Target, epididymal-specific lipocalin-12: MRLLCGLWLWLSLLKVLQAQTPTPLPLPPPMQSFQGNQFQGEWFVLGLAGNSFRPEHRALLNAFTATFELSDDGRFEVWNAMTRGQHCDTWSYVLIPAAQPGQFTVDHGVEPGADREETRVVDSDYTQFALMLSRRHTSRLAVLRISLLGRSWLLPPGTLDQFICLGRAQGLSDDNIVFPDVTGWSPQASVC

Starting binder, a 63-residue minibinder: SDDDFDDFMRRFFGMSPSRSRSRRSRERLESLREFYEETRESEEDPDDEAFKRLREYRRRFNS

The site is broad and largely hydrophobic. The binder's first helix lies against target L48, F53, L60 and F64, and a loop then follows the target strand around D89. The second helix covers target F44, W153 and W185, and the third meets target L160, I164 and F179, beside the acidic D161 and D181.

All structures and binding effects here are predicted by computation, not measured in a laboratory. Each variant is built from the template, the best design so far, and edited positions always belong to the binder.

## Variant 1

The variant with E to T at position 43 is predicted to bind neither more strongly nor more weakly than the template. In the second helix, the glutamate only grazes target V182 and the threonine makes no lasting contact, so little seems to be at stake.

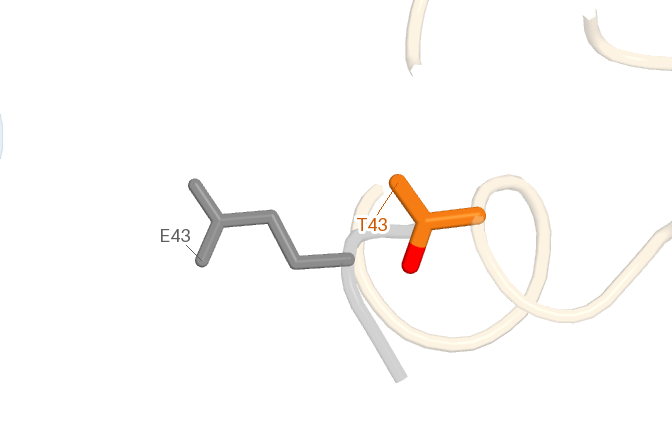
E to T at position 43, with no target residue near enough to draw; close-ups show old side chains gray, new ones orange and target residues blue. Throughout, dashed lines are the polar contacts of just the one model drawn; the discussion ignores those that don't recur across predictions.

## Variant 2

According to the model, P to S at position 17 likely has no effect on binding. This loop proline rests against target D89. Serine keeps the contact and adds a hydrogen bond, which may gain little over bonding to water.

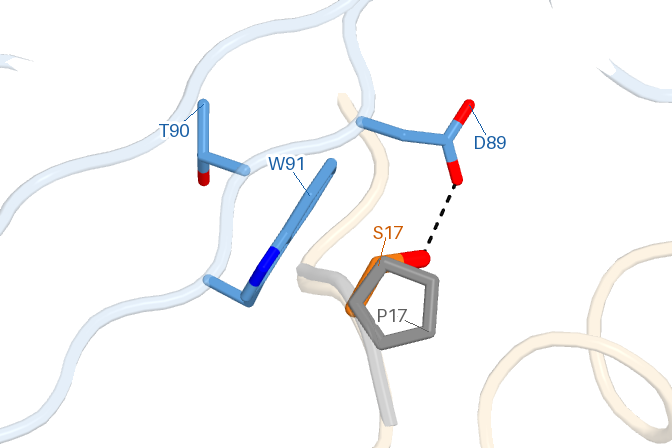
P to S at position 17, with target D89, T90 and W91.

## Variant 3

Should the binder carry F to L at position 51, its affinity is expected to hold steady. The third-helix ring leans on target W153, which leucine hardly reaches. The pose shifts, but this aromatic pairing appears dispensable.

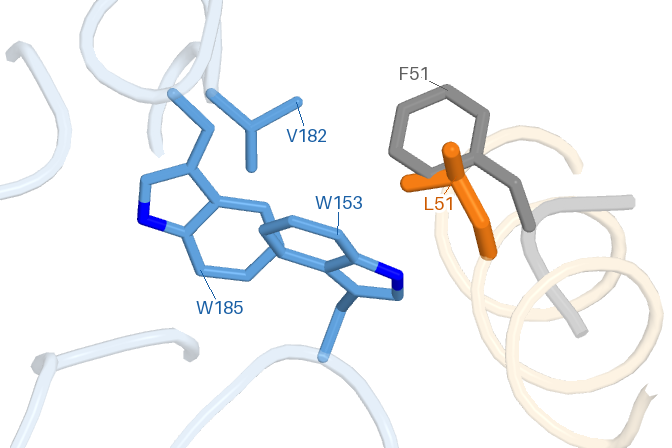
F to L at position 51, with target W153, V182 and W185.

## Variant 4

F to M at position 5 with R to Q at position 21 yields a predicted equivalent of the template. Methionine, flexible and nonpolar, keeps the first helix against target L60, M82 and R84, losing D89. In the loop, glutamine retains arginine's contact with target C192 and adds a hydrogen bond to its backbone.

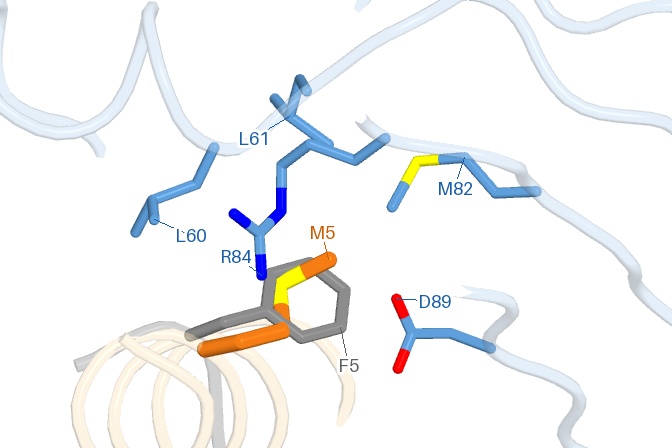
F to M at position 5, with target L60, M82, R84 and D89.

## Variant 5

For S to P at position 25 with L to I at position 29, the predicted call is no difference. Serine's faint touch on target T90 disappears, as does leucine's packing against target A81, C88 and C192. These second-helix contacts seem to contribute little in this template.

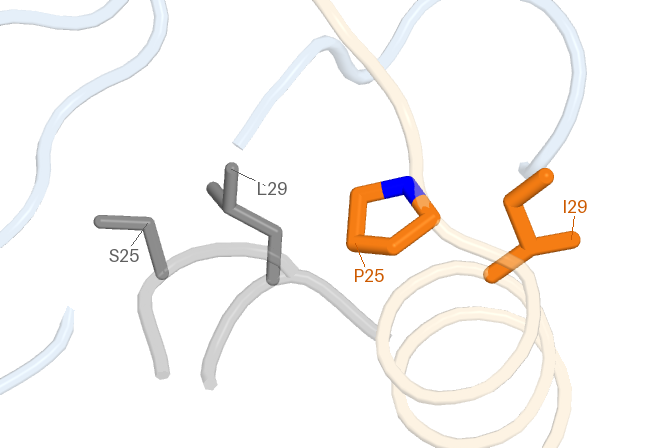
S to P at position 25 and L to I at position 29, with no target residue near enough to draw.

## Variant 6

Built with F to V at position 8, the variant is modelled as neither stronger nor weaker. The first-helix ring touches target F53, H57, L60 and L61. In a shifted pose, valine keeps H57 and L61, suggesting that a small hydrophobic group suffices.

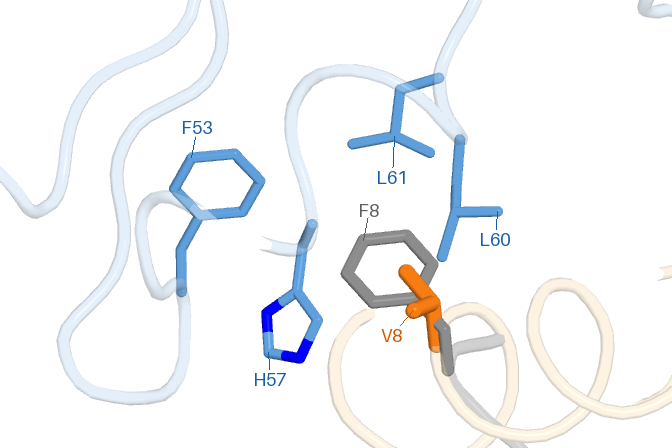
F to V at position 8, with target F53, H57, L60 and L61.

## Variant 7

The model suggests that F to I at position 5 with E to L at position 37 leaves binding unchanged. Isoleucine holds target L60 and R84 but gives up M82 and D89, while leucine loses glutamate's contact with target W185. Position 5 again seems able to do without a ring.

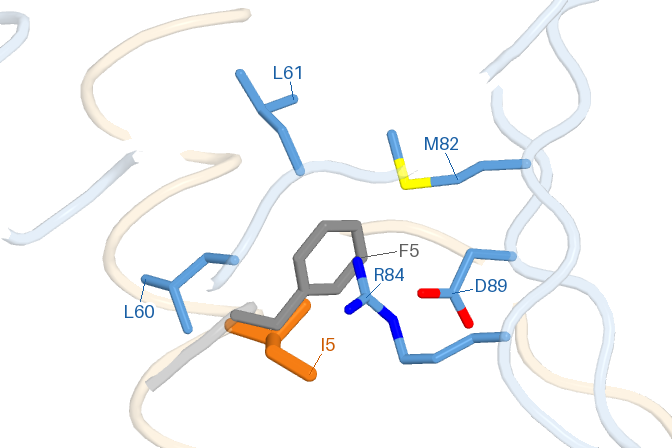
F to I at position 5, with target L60, M82, R84 and D89.

## Variant 8

With F to N at position 12 and M to L at position 15, predicted affinity holds steady. Asparagine gives up the ring's packing against target L48, A49 and G50 and sits by S52 and F53, keeping the backbone hydrogen bond to target R145. Leucine retains target W91 but loses Y93 and H108. The contacts do not explain why so much packing can go.

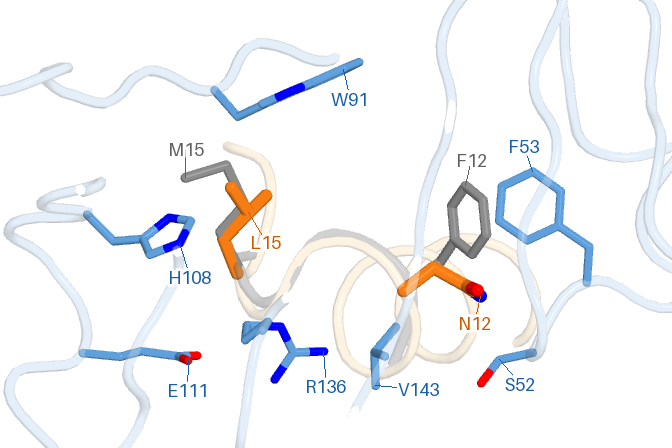
F to N at position 12 and M to L at position 15, with target S52, F53, W91 and H108.

## Variant 9

Applying F to L at position 8 and R to Q at position 10 gives a binder computed to match the template. The pose moves, and leucine keeps the ring's partners except target F53. Position 10 bonds to target R136 through its backbone, which glutamine supplies just as arginine does.

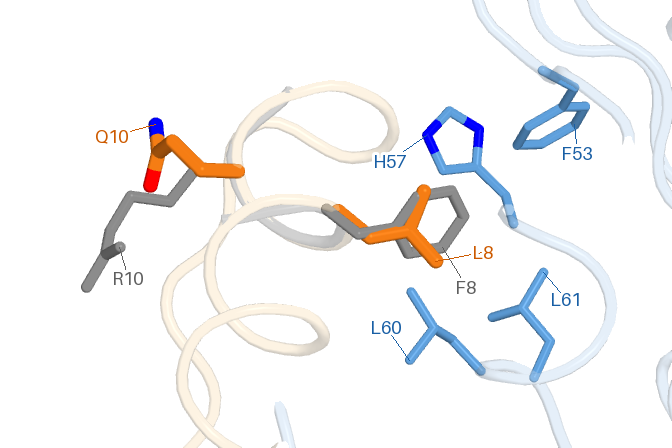
F to L at position 8 and R to Q at position 10, with target F53, H57, L60 and L61.

## Variant 10

For M to V at position 15 with S to R at position 18, the predicted call is better. Valine keeps target W91 and drops Y93 and H108, while arginine preserves serine's backbone pairing with target T90. As the pose shifts, binder P17 comes against target W91. The loop may sit better, but neither edit can be credited alone. Both enter the template.

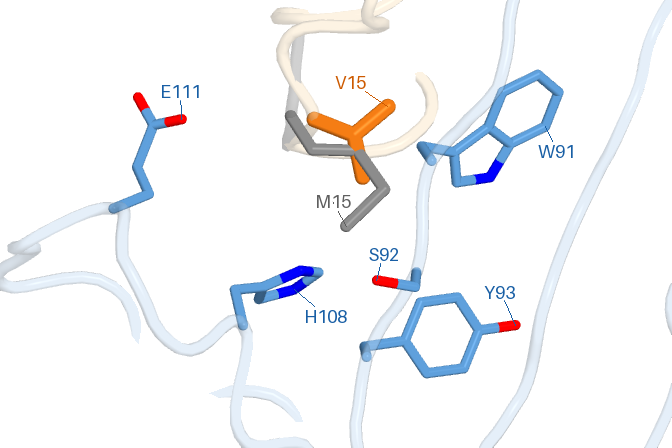
M to V at position 15, with target W91, Y93 and H108.

## Variant 11

The variant with L to F at position 29 and A to S at position 50 is predicted to be the stronger binder. In the current template, the leucine touches only target V191. Phenylalanine spreads over target A81, C88, T90 and C192, and binder L32 regains target F44, F64 and M82. Alanine only brushes target L155 and L160, whereas serine meets L154. The broad ring plausibly seats the second helix better, though its effect is not isolated. Both edits are carried forward.

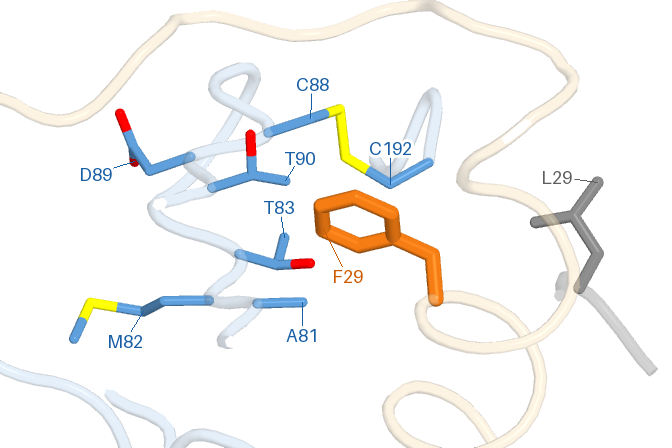
L to F at position 29, with target A81, C88, T90 and C192.

## Variant 12

By the model's account, F to L at position 12 with R to W at position 53 likely diminishes binding. The pose shifts, and leucine trades target L48, A49 and G50 for S52 and H57. Tryptophan forfeits arginine's salt bridge with target D161 and scarcely meets L160. Since losing the ring at position 12 is tolerated in variant 8, the missing salt bridge is the likelier cause.

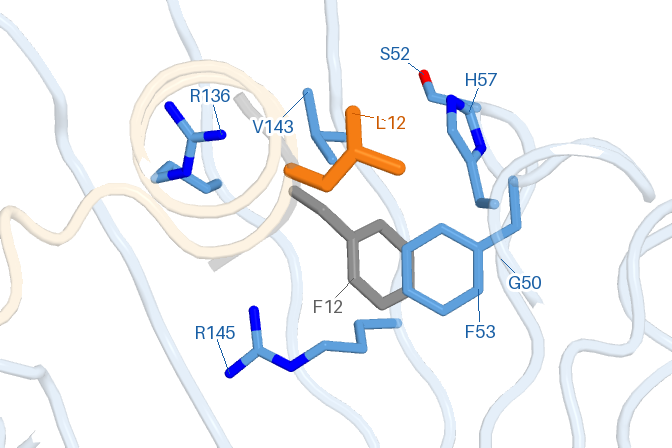
F to L at position 12, with target G50, S52, F53, H57 and R145.

## Variant 13

Should the binder carry R to F at position 58 and F to M at position 61, its affinity is expected to fall. The arginine forms a salt bridge with target D181 and a hydrogen bond to the backbone of P180. Phenylalanine can do neither and, in a shifted pose, touches only target T183. Methionine keeps target F179 but loses I164, D174 and I177. Either edit could loosen the third helix.

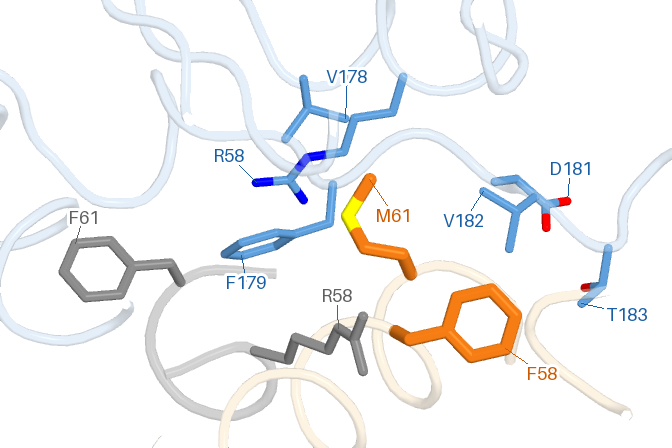
R to F at position 58 and F to M at position 61, with target F179, D181 and T183.

## Variant 14

S to G at position 20 yields a binder predicted to be tighter. Both residues pair through the backbone with target C88, so the contacts do not explain the gain. Glycine permits backbone angles that serine disfavors, which may ease strain in the loop. The edit joins the template.

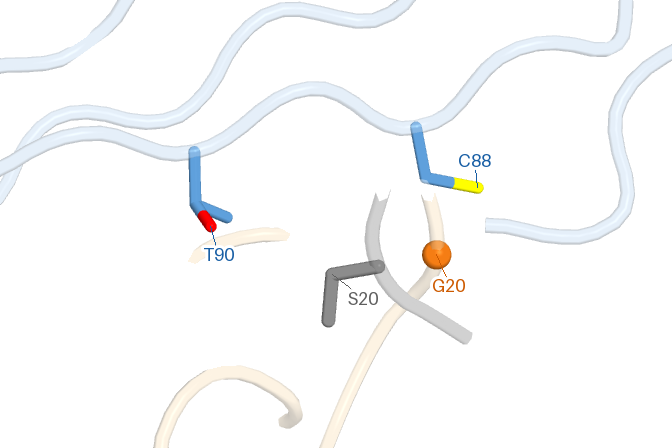
S to G at position 20, with target C88 and T90.

## Variant 15

For D to E at position 7 with L to Y at position 54, the predicted call is much worse. Neither acid at position 7 holds the target. Leucine rests on target F179, and tyrosine also reaches L46 and L160, yet binder R28 loses its salt bridge with target E69. A larger, polar-tipped residue in this hydrophobic patch may disturb the fit elsewhere.

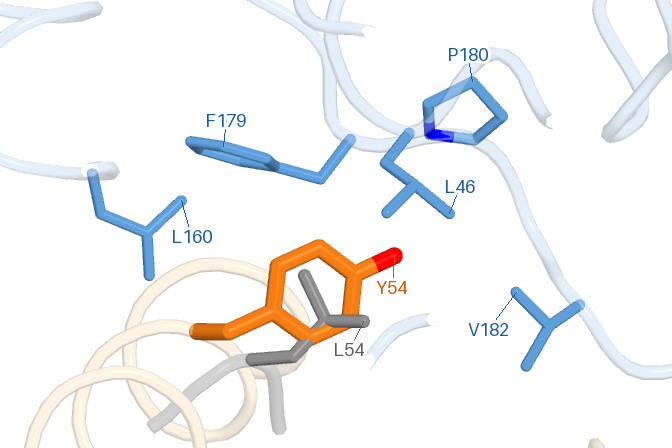
L to Y at position 54, with target L46, L160 and F179.

## Variant 16

Built with L to Y at position 54 and R to F at position 58, the variant is modelled as a far weaker binder. Tyrosine adds packing and hydrogen bonds to the backbone of target L46 and P180. Phenylalanine stays against target F179 and D181 but lacks the salt bridge. The pose shifts, and binder R28 again leaves target E69. Extra local contacts need not improve the whole interface.

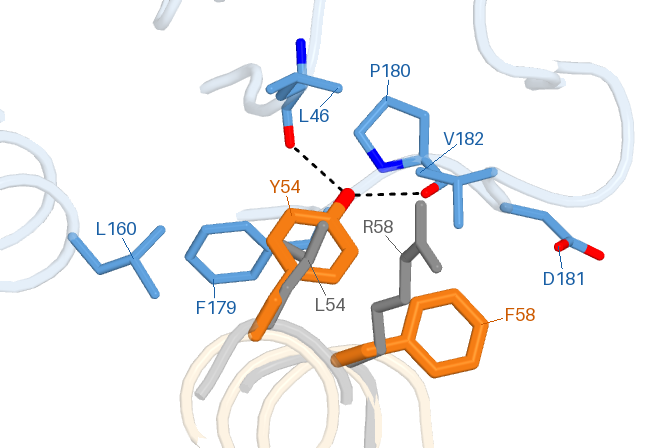
L to Y at position 54 and R to F at position 58, with target L46, F179, P180 and D181.

## Variant 17

The model indicates that D to E at position 4 with Y to S at position 36 sharply diminishes binding. Either acid only skims target L60. The second-helix tyrosine lies against target A63, T83, V182 and W185 and hydrogen-bonds to the backbone of A63. Serine loses all this and, with the pose shifted, meets target G41, E42 and R151. The tyrosine is probably an anchor.

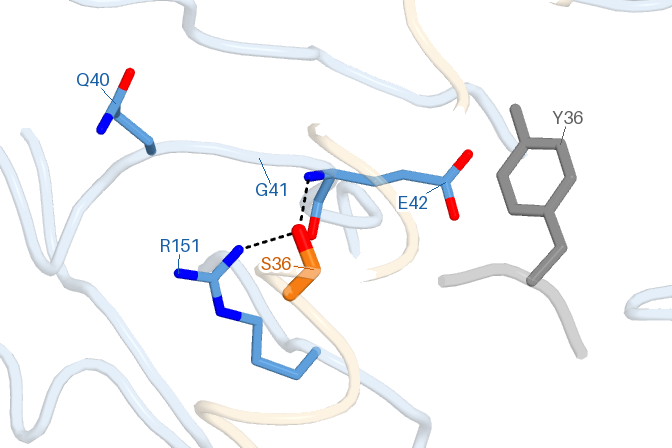
Y to S at position 36, with target G41, E42 and R151.

## Variant 18

With F to M at position 5 and L to E at position 54, affinity is expected to fall steeply. Methionine keeps target L60 and M82 but loses R84 and D89. Glutamate exchanges target F179 for L160, the pose moves, and binder R28 loses target E69. Because methionine is tolerated in variant 4, suspicion falls on position 54, where a charge, like tyrosine's hydroxyl, may suit the nonpolar surroundings poorly.

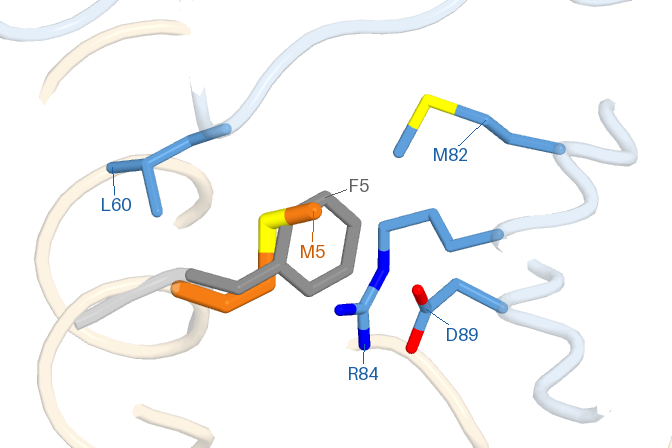
F to M at position 5, with target L60, M82, R84 and D89.

## The best design and what the target wants

The best design is variant 14: SDDDFDDFMRRFFGVSPRRGRSRRSRERFESLREFYEETRESEEDPDDESFKRLREYRRRFNS

It carries V15, R18, G20, F29 and S50. It is predicted to bind far better than the starting binder, and its interface is modelled with confidence.

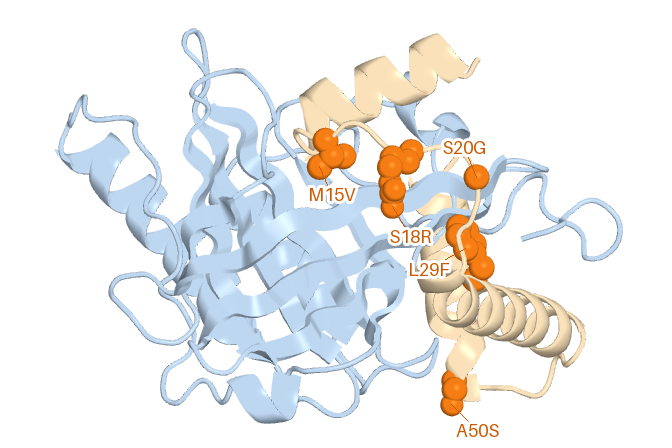
The final complex, with the target pale blue, the binder pale orange and side chains that differ from the start as orange spheres.

The predictions favor a second helix with aromatic residues at binder positions 29 and 36, against the target patches around C88 and W185. In the third helix, they favor leucine at 54 and phenylalanine at 61 against target F179, with arginines at 53 and 58 facing target D161 and D181. In the loop, they favor glycine at 20, and valine at 15 together with arginine at 18, keeping the backbone paired with target C88 and T90. Binder positions 5, 8 and 51 accept nonaromatic hydrophobic residues.

They argue against tyrosine or glutamate at 54, a small polar residue at 36, and aromatics in place of the salt-bridging arginines. Apart from glycine at 20, the gains and losses all come from paired edits, so their assignment to single positions remains an inference.